User: The target is a toxin from Pseudomonadota, possibly one domain of it.

Target sequence: MSYKLTRKAEDDIIDIYLQGHTLFGENQAERYHRGMEEAFRFLSDEPRAARERTEINPPVRVHPYGSHIIIYMIDPADDILILRVRHSREDWHNSPL

Starting nanobody: QLQLVESGGGLVQPGGSLRLSCEASGFTVSTNIMGWYRQAPGKQRELVAFIRTSGGTGYADSVKGRFTISRDNAKNTVYLQMNSLRPEDTAIYYCAKFLARRVGPPLVLGFYWGKGTPVTVSS

Co-folded model of the target and the binder:
């Protein structure tokens, strides 16, 4: 039902929107942002849709969206915490957070 | 309470330069993504430049190479250095603090804006 964002995730989301706005214009940035929000809501309804990646330190769950990877965990209340939203071409395996 | 106060606008000839300032209070500029928008009469608001918490910057194509965004953390101030000004740069310039935080669905980007500072570029 709900999700929370870390401060770093909030900044990632803002940066993605602003970068998209400057490269592709407001309409495309808004569409991409809305689709990202839908992905967050999907994960809040299906927290275990992605497996926990224990090969990553610390262990996290990852879900692709567009050109990005949503990095999240499940908190003790069974809600999700969005940790980061990283570009899929970044070296996020070695520095996920 | 959050405030953004823009200054430094004015009338300038084509080819001239201006430096806009945005003094923030109620929050720390270095820990927030900050930027500048502009709006000319009868036109939609246009993103001009932004500066990330890391210090990395981004620019609209229309201003690349001519404008530079920067900040002075000790003064809690963001700047926009505008060089090689053209008549099409005429607009009201707004400092912005970007927000992604919200309570409840859906997630919506929010902005906090100053009152703006007018810039007129004409001969």
């Amino acid at each position: 039902m709900s999700y929370k964002l870390t401060r770093k995730a909030e900044d990632d989301i803002i940066d993605i929107y602003l970068q998209g706005h400057t490269l592709f214009g407001e309409n495309q940035a808004e569409r991409y942002h809305r689709g990202m929000e839908e992905a967050f809501r999907f994960l809040s309804d299906e927290p275990r849709a992605a497996r926990e990646r224990t090969e990553i330190n610390p262990p996290v769950r990852v879900h692709p969206y567009g050109s990005h990877i949503i990095i999240y965990m499940i908190d003790p209340a069974d809600d999700i915490l969005i940790l980061r939203v990283r570009h899929s071409r970044e070296d996020w395996h070695n520095s996920p957070l | 309470q959050l405030q953004l106060v823009e200054s430094g606008g004015g009338l300038v000839q084509p080819g001239g330069s201006l430096r806009l300032s945005c003094e923030a209070s109620g929050f720390t500029v270095s820990t927030n993504i900050m930027g500048w928008y502009r709006q000319a009469p009868g036109k939609q608001r246009e993103l001009v430049a932004f500066i990330r918490t890391s210090g990395g910057t981004g620019y609209a194509d229309s201003v690349k190479g001519r404008f530079t965004i920067s900040r002075d953390n000790a003064k809690n101030t963001v700047y926009l250095q505008m060089n090689s000004l053209r008549p099409e740069d005429t607009a009201i310039y707004y400092c912005a603090k970007f927000l992604a935080r919200r309570v409840g669905p859906p997630l919506v980007l929010g902005f906090y804006w100053g009152k703006g500072t007018p810039v007129t570029v004409s001969s």

All structures and binding effects discussed here come from computation rather than experiment.

How does the N32->H/L109->E variant compare with the starting nanobody in affinity for the target?

Expert: It is predicted to fall short, so the start remains the running best. Binder N32, in CDR1, hydrogen-bonds to target R7, and L109, in CDR3, rests against target Y17 and H33. The variant cannot be placed reliably. A charge at a packing site may be costly, but so may losing the asparagine, and the two effects cannot be separated.

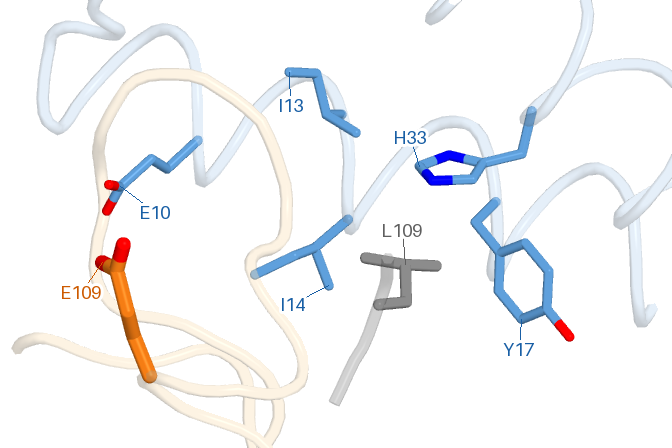
L109->E overlaid on the earlier pose, with the old side chain gray, the new one orange, and target E10, I13, I14, Y17 and H33 blue. The close-ups each come from a single predicted structure, whose polar contacts are dashed; the text follows the consensus of the predictions, so the two can differ.

User: How would T53->L change the interaction with the target?

Expert: It would likely weaken it, so threonine stays. Binder T53, in CDR2, only grazes target D11, and the leucine design has no dependable pose. A larger, greasy side chain may sit poorly beside that acid.

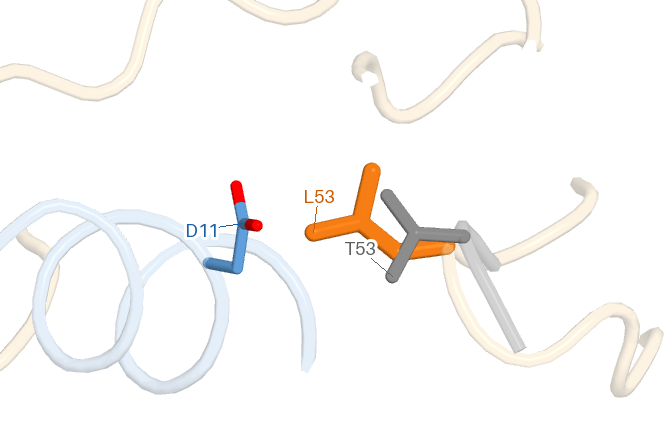
T53->L overlaid on the earlier pose, beside target D11.

User: Should I expect F98->S to leave binding intact, or change it?

Expert: Expect it to stay intact, and the running best stands. Binder F98, in CDR3, lies against target I14 and L18, whereas serine makes no lasting contact. The pose shifts: binder T31 and N32 lose their hydrogen bonds to target R7, while binder Y37 bonds to target H21 and binder I33 moves from target D11 to L18. These gains may offset the losses.

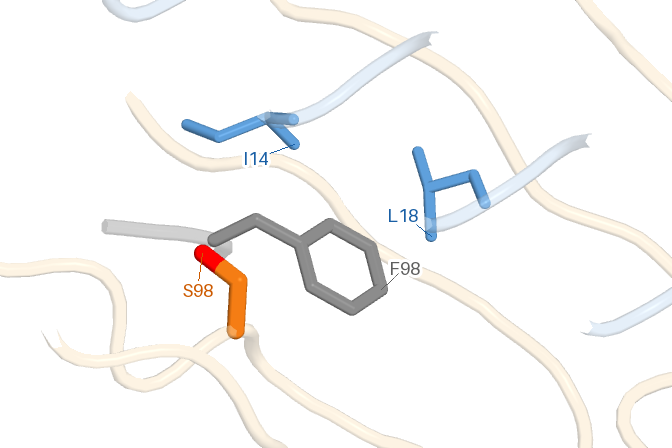
F98->S with target I14 and L18.

User: What would you expect if Y59->V were applied to the binder?

Expert: Expect roughly unchanged binding, so it is not kept. Binder Y59, in CDR2, just brushes target T22, and valine has no stable contact, suggesting there is little to lose here.

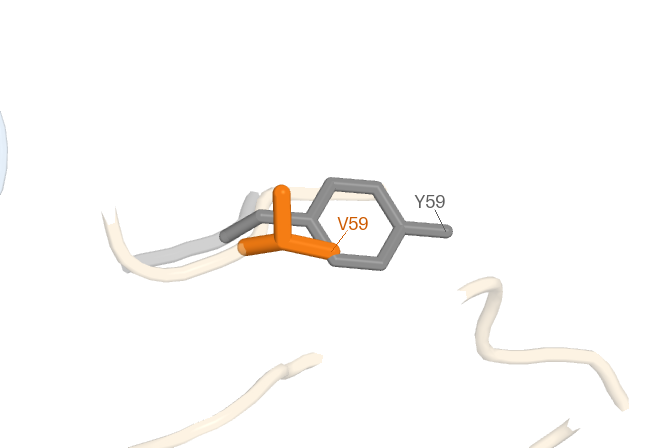
Y59->V, with the old binder overlaid on the new pose.

User: Characterise the effect of R52->K/L109->W on binding.

Expert: Neutral in the prediction, and neither substitution is kept. In CDR2, lysine still touches target D15 but lacks the arginine's salt bridge. Tryptophan meets target Y17 and H33, as leucine does. The pose also shifts, and binder R102 gains salt bridges to target E30 and E37. A large aromatic seems to fit at 109, although opposing effects could be cancelling.

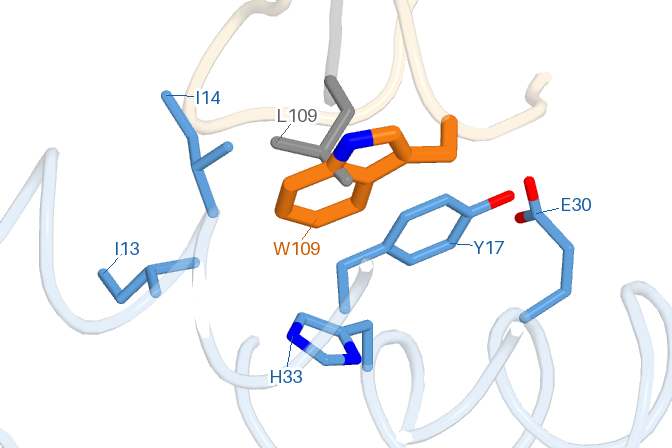
L109->W among target I13, I14, Y17, E30 and H33.

User: How does L99->F/V108->K compare with the running best in affinity?

Expert: It is predicted to outperform it and becomes the running best. Both sites are in CDR3. Position 99 skims target I14 before and after, and lysine gives up the valine's faint contact with target H33. Elsewhere, binder R102 gains packing against target Y3, while binder A100 loses it against target E10. These contacts do not clearly explain the gain, and neither substitution can be credited alone.

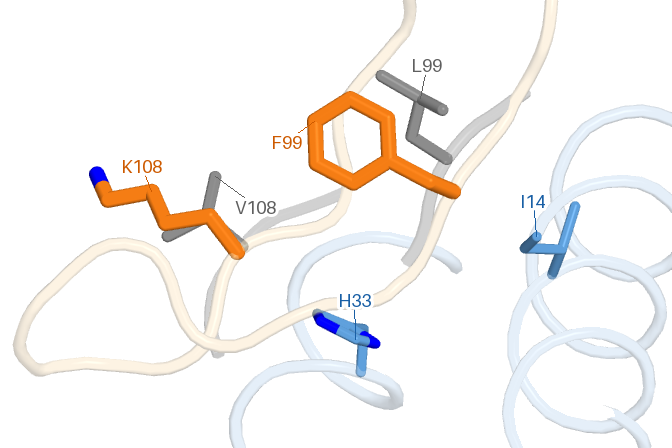
L99->F/V108->K with target I14 and H33.

User: How would L107->I change the interaction?

Expert: It likely wouldn't change it, and leucine stays. Binder L107, in CDR3, sits against target L5, H33 and E37. Isoleucine trades H33 for target Y3 and F40 and adds a backbone hydrogen bond to E37. This patch appears to accept either aliphatic shape.

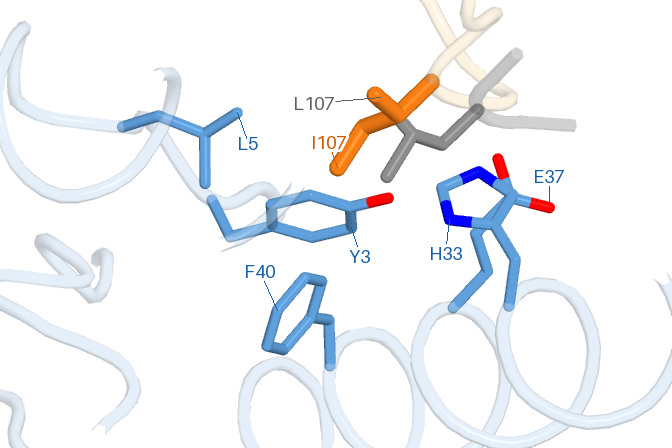
L107->I among target Y3, L5, H33, E37 and F40.

User: Should I expect L107->H to leave binding intact, or change it?

Expert: Expect it to remain intact, with no new running best. Histidine loses the leucine's packing but makes a backbone hydrogen bond to target H33. Binder A100 and R102 gain backbone hydrogen bonds to target E10 and L5, respectively, as R102 leaves target Y3. The loop's new bonds may compensate for the lost packing.

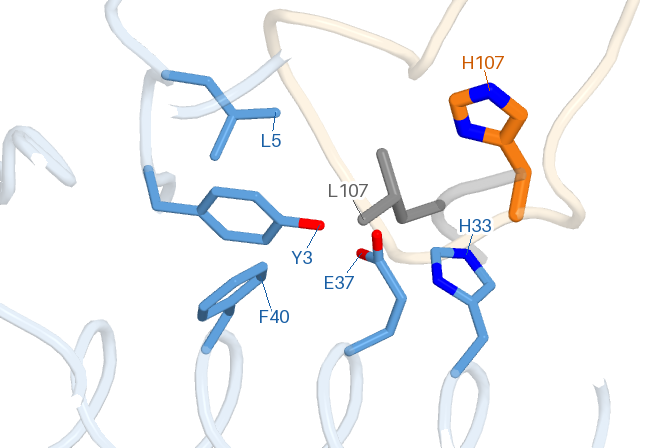
L107->H among target Y3, L5, H33, E37 and F40.

User: What would you expect from F98->W?

Expert: Expect stronger binding, probably, and this becomes the running best. Tryptophan covers the same hydrophobic helix residues as phenylalanine, target I14 and L18. Further along CDR3, A100 gains a backbone hydrogen bond to target E10, and binder R102 leaves target Y3 to lie against R7 and pair backbones with L5. The benefit may come from how the loop settles, though similar bonds bring no net gain with L107->H.

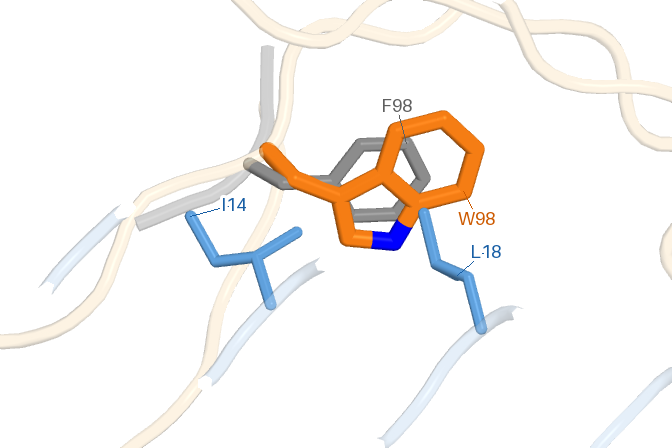
F98->W with target I14 and L18.

User: Characterise the effect of R102->L on binding.

Expert: Very unfavourable: predicted binding suffers greatly, so arginine stays. Binder R102, in CDR3, hydrogen-bonds to the backbone of target L5, lies along R7 and E10, and forms a salt bridge with E10. Leucine contacts only target Y3, which binder G104 and P105 release. The arginine's reach and polar tip probably help hold the loop against the target's strand.

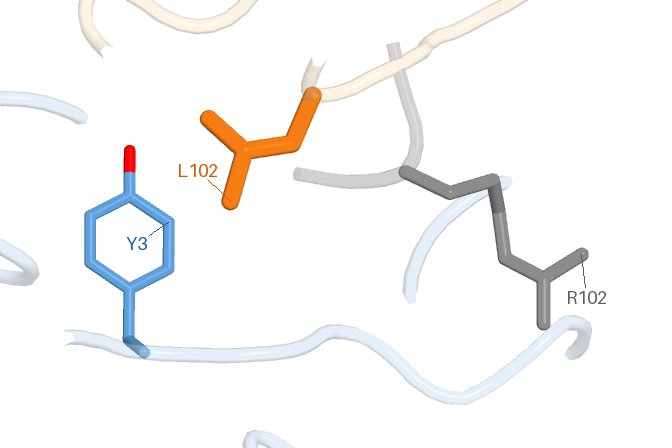
R102->L near target Y3, with the old binder overlaid on the new pose.

User: How does F111->D compare with the running best in affinity?

Expert: It is predicted to fall far short and is dropped. Binder F111, in CDR3, has no persistent target contact in the running best, and the variant has no reliable pose, so contacts do not explain this. The ring may support the loop in a way that a small, charged aspartate cannot.

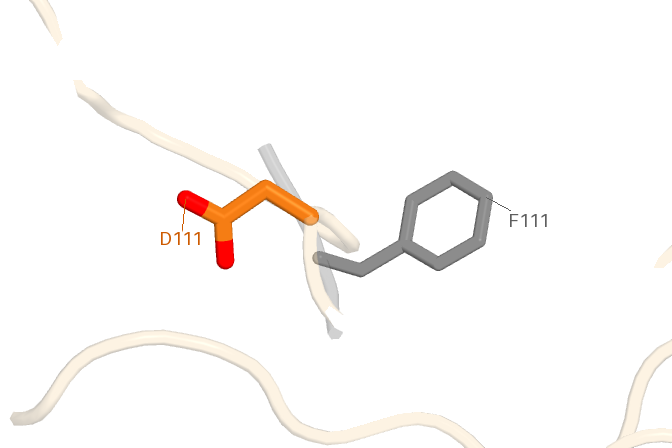
F111->D overlaid on the earlier pose.

User: How would R101->V/L107->H change the interaction?

Expert: It is predicted to weaken it sharply, so neither is kept. CDR3 position 101 only grazes target L5 with either residue. Binder L107, however, now nestles among target Y3, I13, H33, M36, E37 and F40, and histidine holds none of these. Binder R102 and G104 also lose their backbone pairing with target L5 and Y3. Since L107->H is neutral in an earlier design, the cause could be the valine, a greater reliance on leucine here, or both.

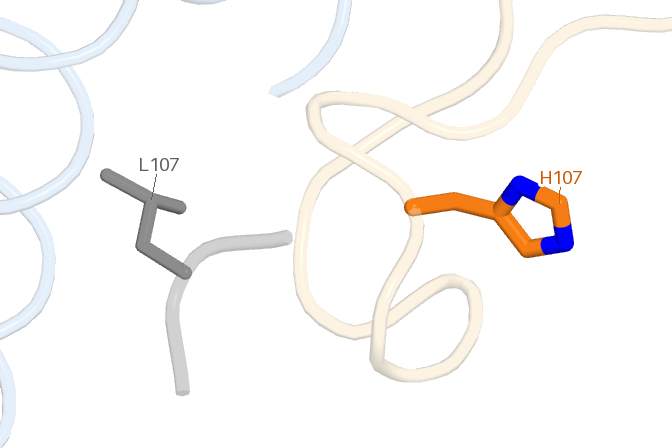
L107->H, with the old binder overlaid on the new pose.

User: Should I expect W98->L to leave binding intact, or change it?

Expert: Expect a change for the better, making this the running best. Leucine meets target I14 and L18 just as tryptophan does, so the contacts do not reveal why. An aliphatic side chain may fit that helix face more comfortably. Size alone is no guide, since tryptophan improves on phenylalanine and serine roughly matches phenylalanine.

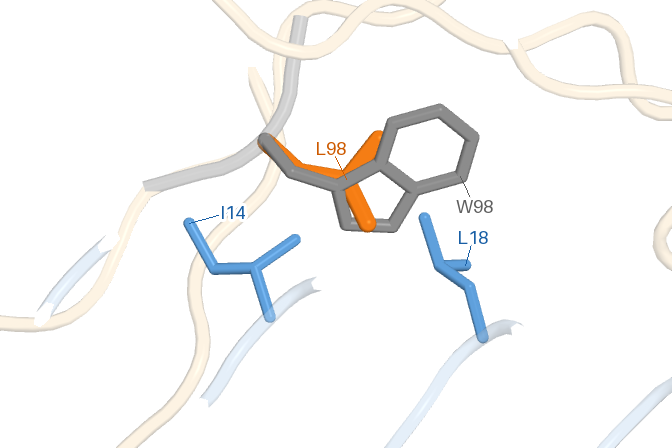
W98->L with target I14 and L18.

User: What would you expect if R102->V were applied?

Expert: Expect much weaker binding, so arginine is retained. Binder R102 runs along target L5, T6, R7 and E10 and hydrogen-bonds to the L5 backbone. Valine scarcely reaches target Y3 and L5, while binder P105 loses target S2 and binder L107 loses target M36. As with leucine, a shorter nonpolar side chain seems unable to anchor the loop.

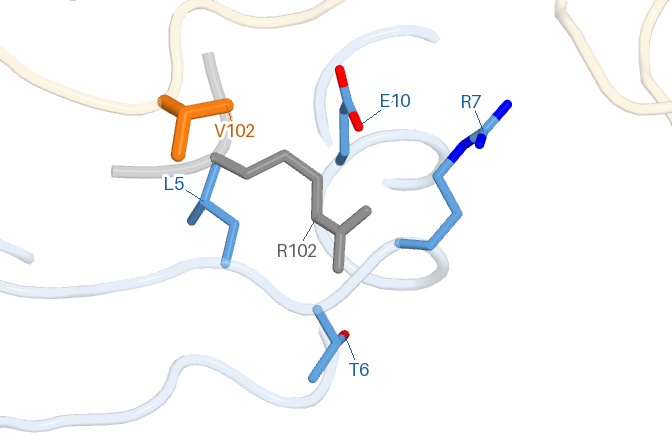
R102->V with target L5, T6, R7 and E10.

User: Characterise the effect of F99->I on binding.

Expert: Strongly unfavourable in the prediction, and phenylalanine stays. Both residues only skim target E10 and I14. Binder A100 gains packing there, but binder R102 and L107 lose hydrogen bonds to target L5 and Y3, respectively, and binder P105 leaves target S2. The ring may therefore act indirectly, shaping CDR3 in a way that beta-branched isoleucine does not.

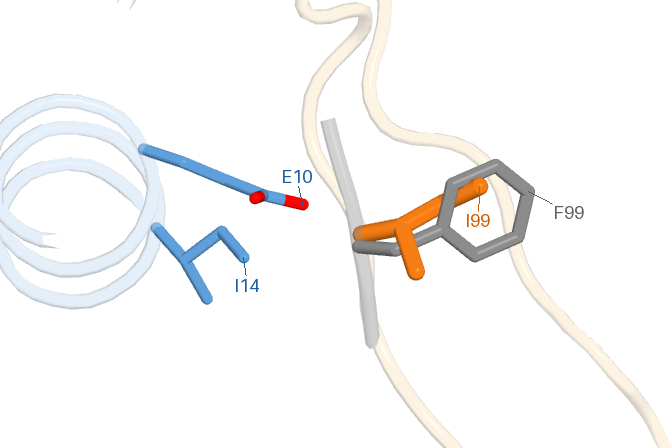
F99->I with target E10 and I14.

User: How does P105->G compare with the running best in affinity?

Expert: Its predicted affinity falls short, so proline stays. Binder P105, in CDR3, presses against target S2, Y3 and R41, and glycine keeps none of this. Binder R102 also switches its hydrogen bonding from the backbone of target L5 to that of Y3. Proline probably supplies both a packing surface and stiffness that glycine lacks.

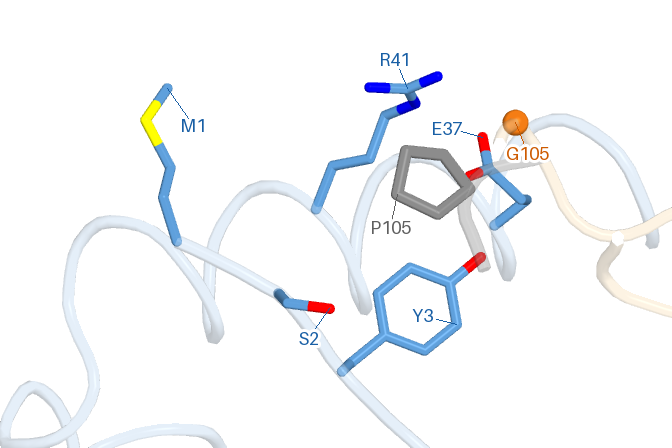
P105->G with target M1, S2, Y3, E37 and R41.

User: How would G104->Y change the interaction?

Expert: It is expected to weaken it greatly, and glycine stays. Binder G104, in CDR3, pairs its backbone with that of target Y3. Tyrosine makes no sustained contact, and binder R102 loses its hydrogen bonds to target L5 and its packing against R7. This stretch may need glycine's small size or unusual backbone angles to lie along the strand.

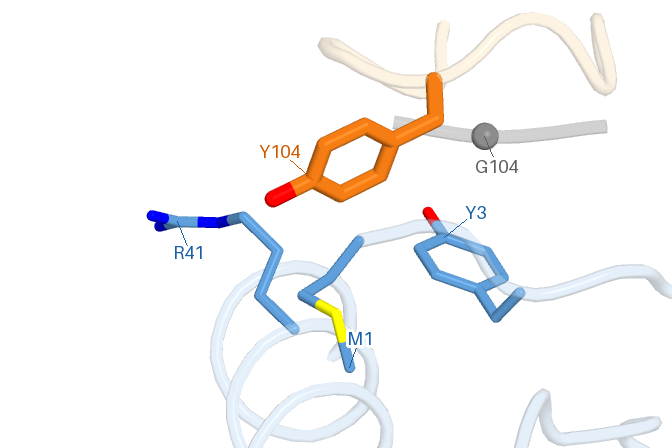
G104->Y with target M1, Y3 and R41.

User: Should I expect P106->V to leave binding intact, or change it?

Expert: Expect it to improve, giving a new running best. Binder P106, in CDR3, only brushes target Y3 and E37, whereas valine settles against E37. The pose shifts, and framework Y37 and Q44 of the binder gain hydrogen bonds to target H21 and the N27 backbone. Binder I33 moves from target D11 and I14 to L18, and binder R52 loses packing against target D15. Removing this proline may let the whole nanobody reseat itself.

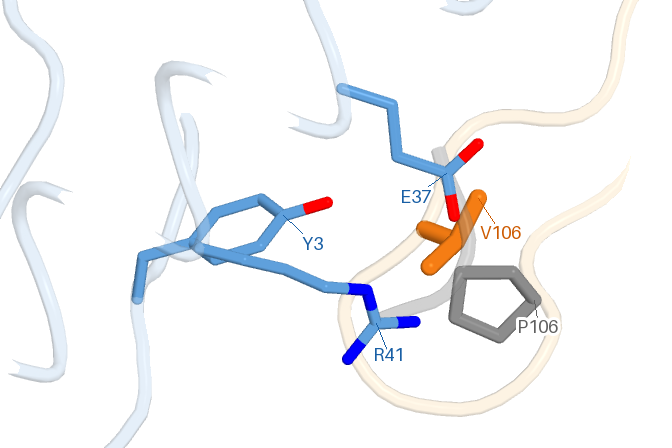
P106->V with target Y3, E37 and R41.

User: What would you expect from Y59->P?

Expert: Expect roughly unchanged binding, and tyrosine stays. Its glancing contact with target T22 disappears with proline. Together with the valine result, this suggests that this CDR2 position contributes little.

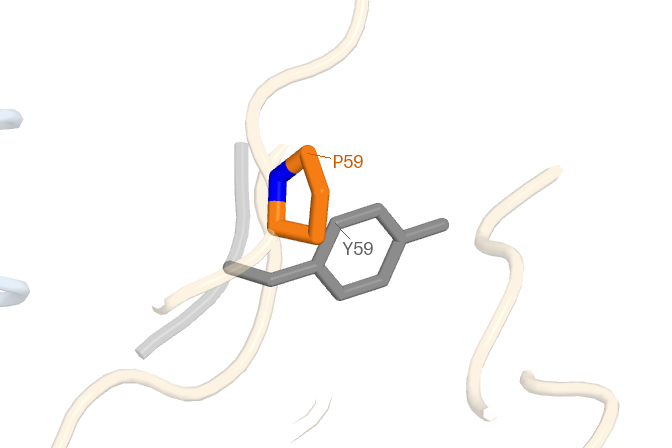
Close-up of Y59->P.

User: Which design is best overall?

Expert: It is the one carrying F98->L/L99->F/P106->V/V108->K. It is predicted to bind far better than the start, and its interface is modelled with confidence.

Final sequence: QLQLVESGGGLVQPGGSLRLSCEASGFTVSTNIMGWYRQAPGKQRELVAFIRTSGGTGYADSVKGRFTISRDNAKNTVYLQMNSLRPEDTAIYYCAKLFARRVGPVLKLGFYWGKGTPVTVSS

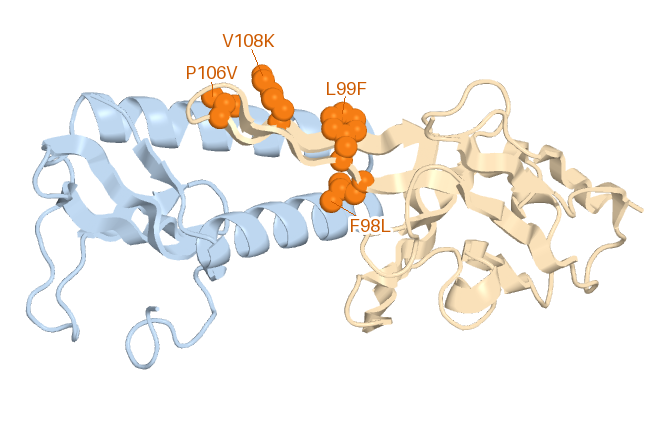
The final complex, with the target pale blue, the binder pale orange, and side chains that differ from the start as orange spheres.

User: What does this target want from a binder?

Expert: The predictions favour hydrophobic side chains along the target helix bearing I13, I14, Y17, L18, H21 and T22. Binder I33, L47, F50, L98, L107, L109 and F111 cover it in the final design. Polar contacts add to this, with binder R52 meeting target D15, binder Y37 meeting target H21, and binder Q44 meeting target N27.

They also favour a CDR3 that reaches the target's strand at Y3 and L5. That means arginine at 102, glycine at 104 and proline at 105, with valine at 106 against target E37 and phenylalanine at 99 as a likely support. Positions 102, 104 and 105 are varied only before the last pose shift, after which packing on the strand remains but the backbone pairing does not.

The predictions argue against shorter nonpolar residues at binder 102, bulk at 104, glycine at 105, isoleucine at 99, aspartate at 111 and leucine at 53. Position 59 is tolerant, but sparse contact alone does not make a position safe to change, as 99 and 111 show.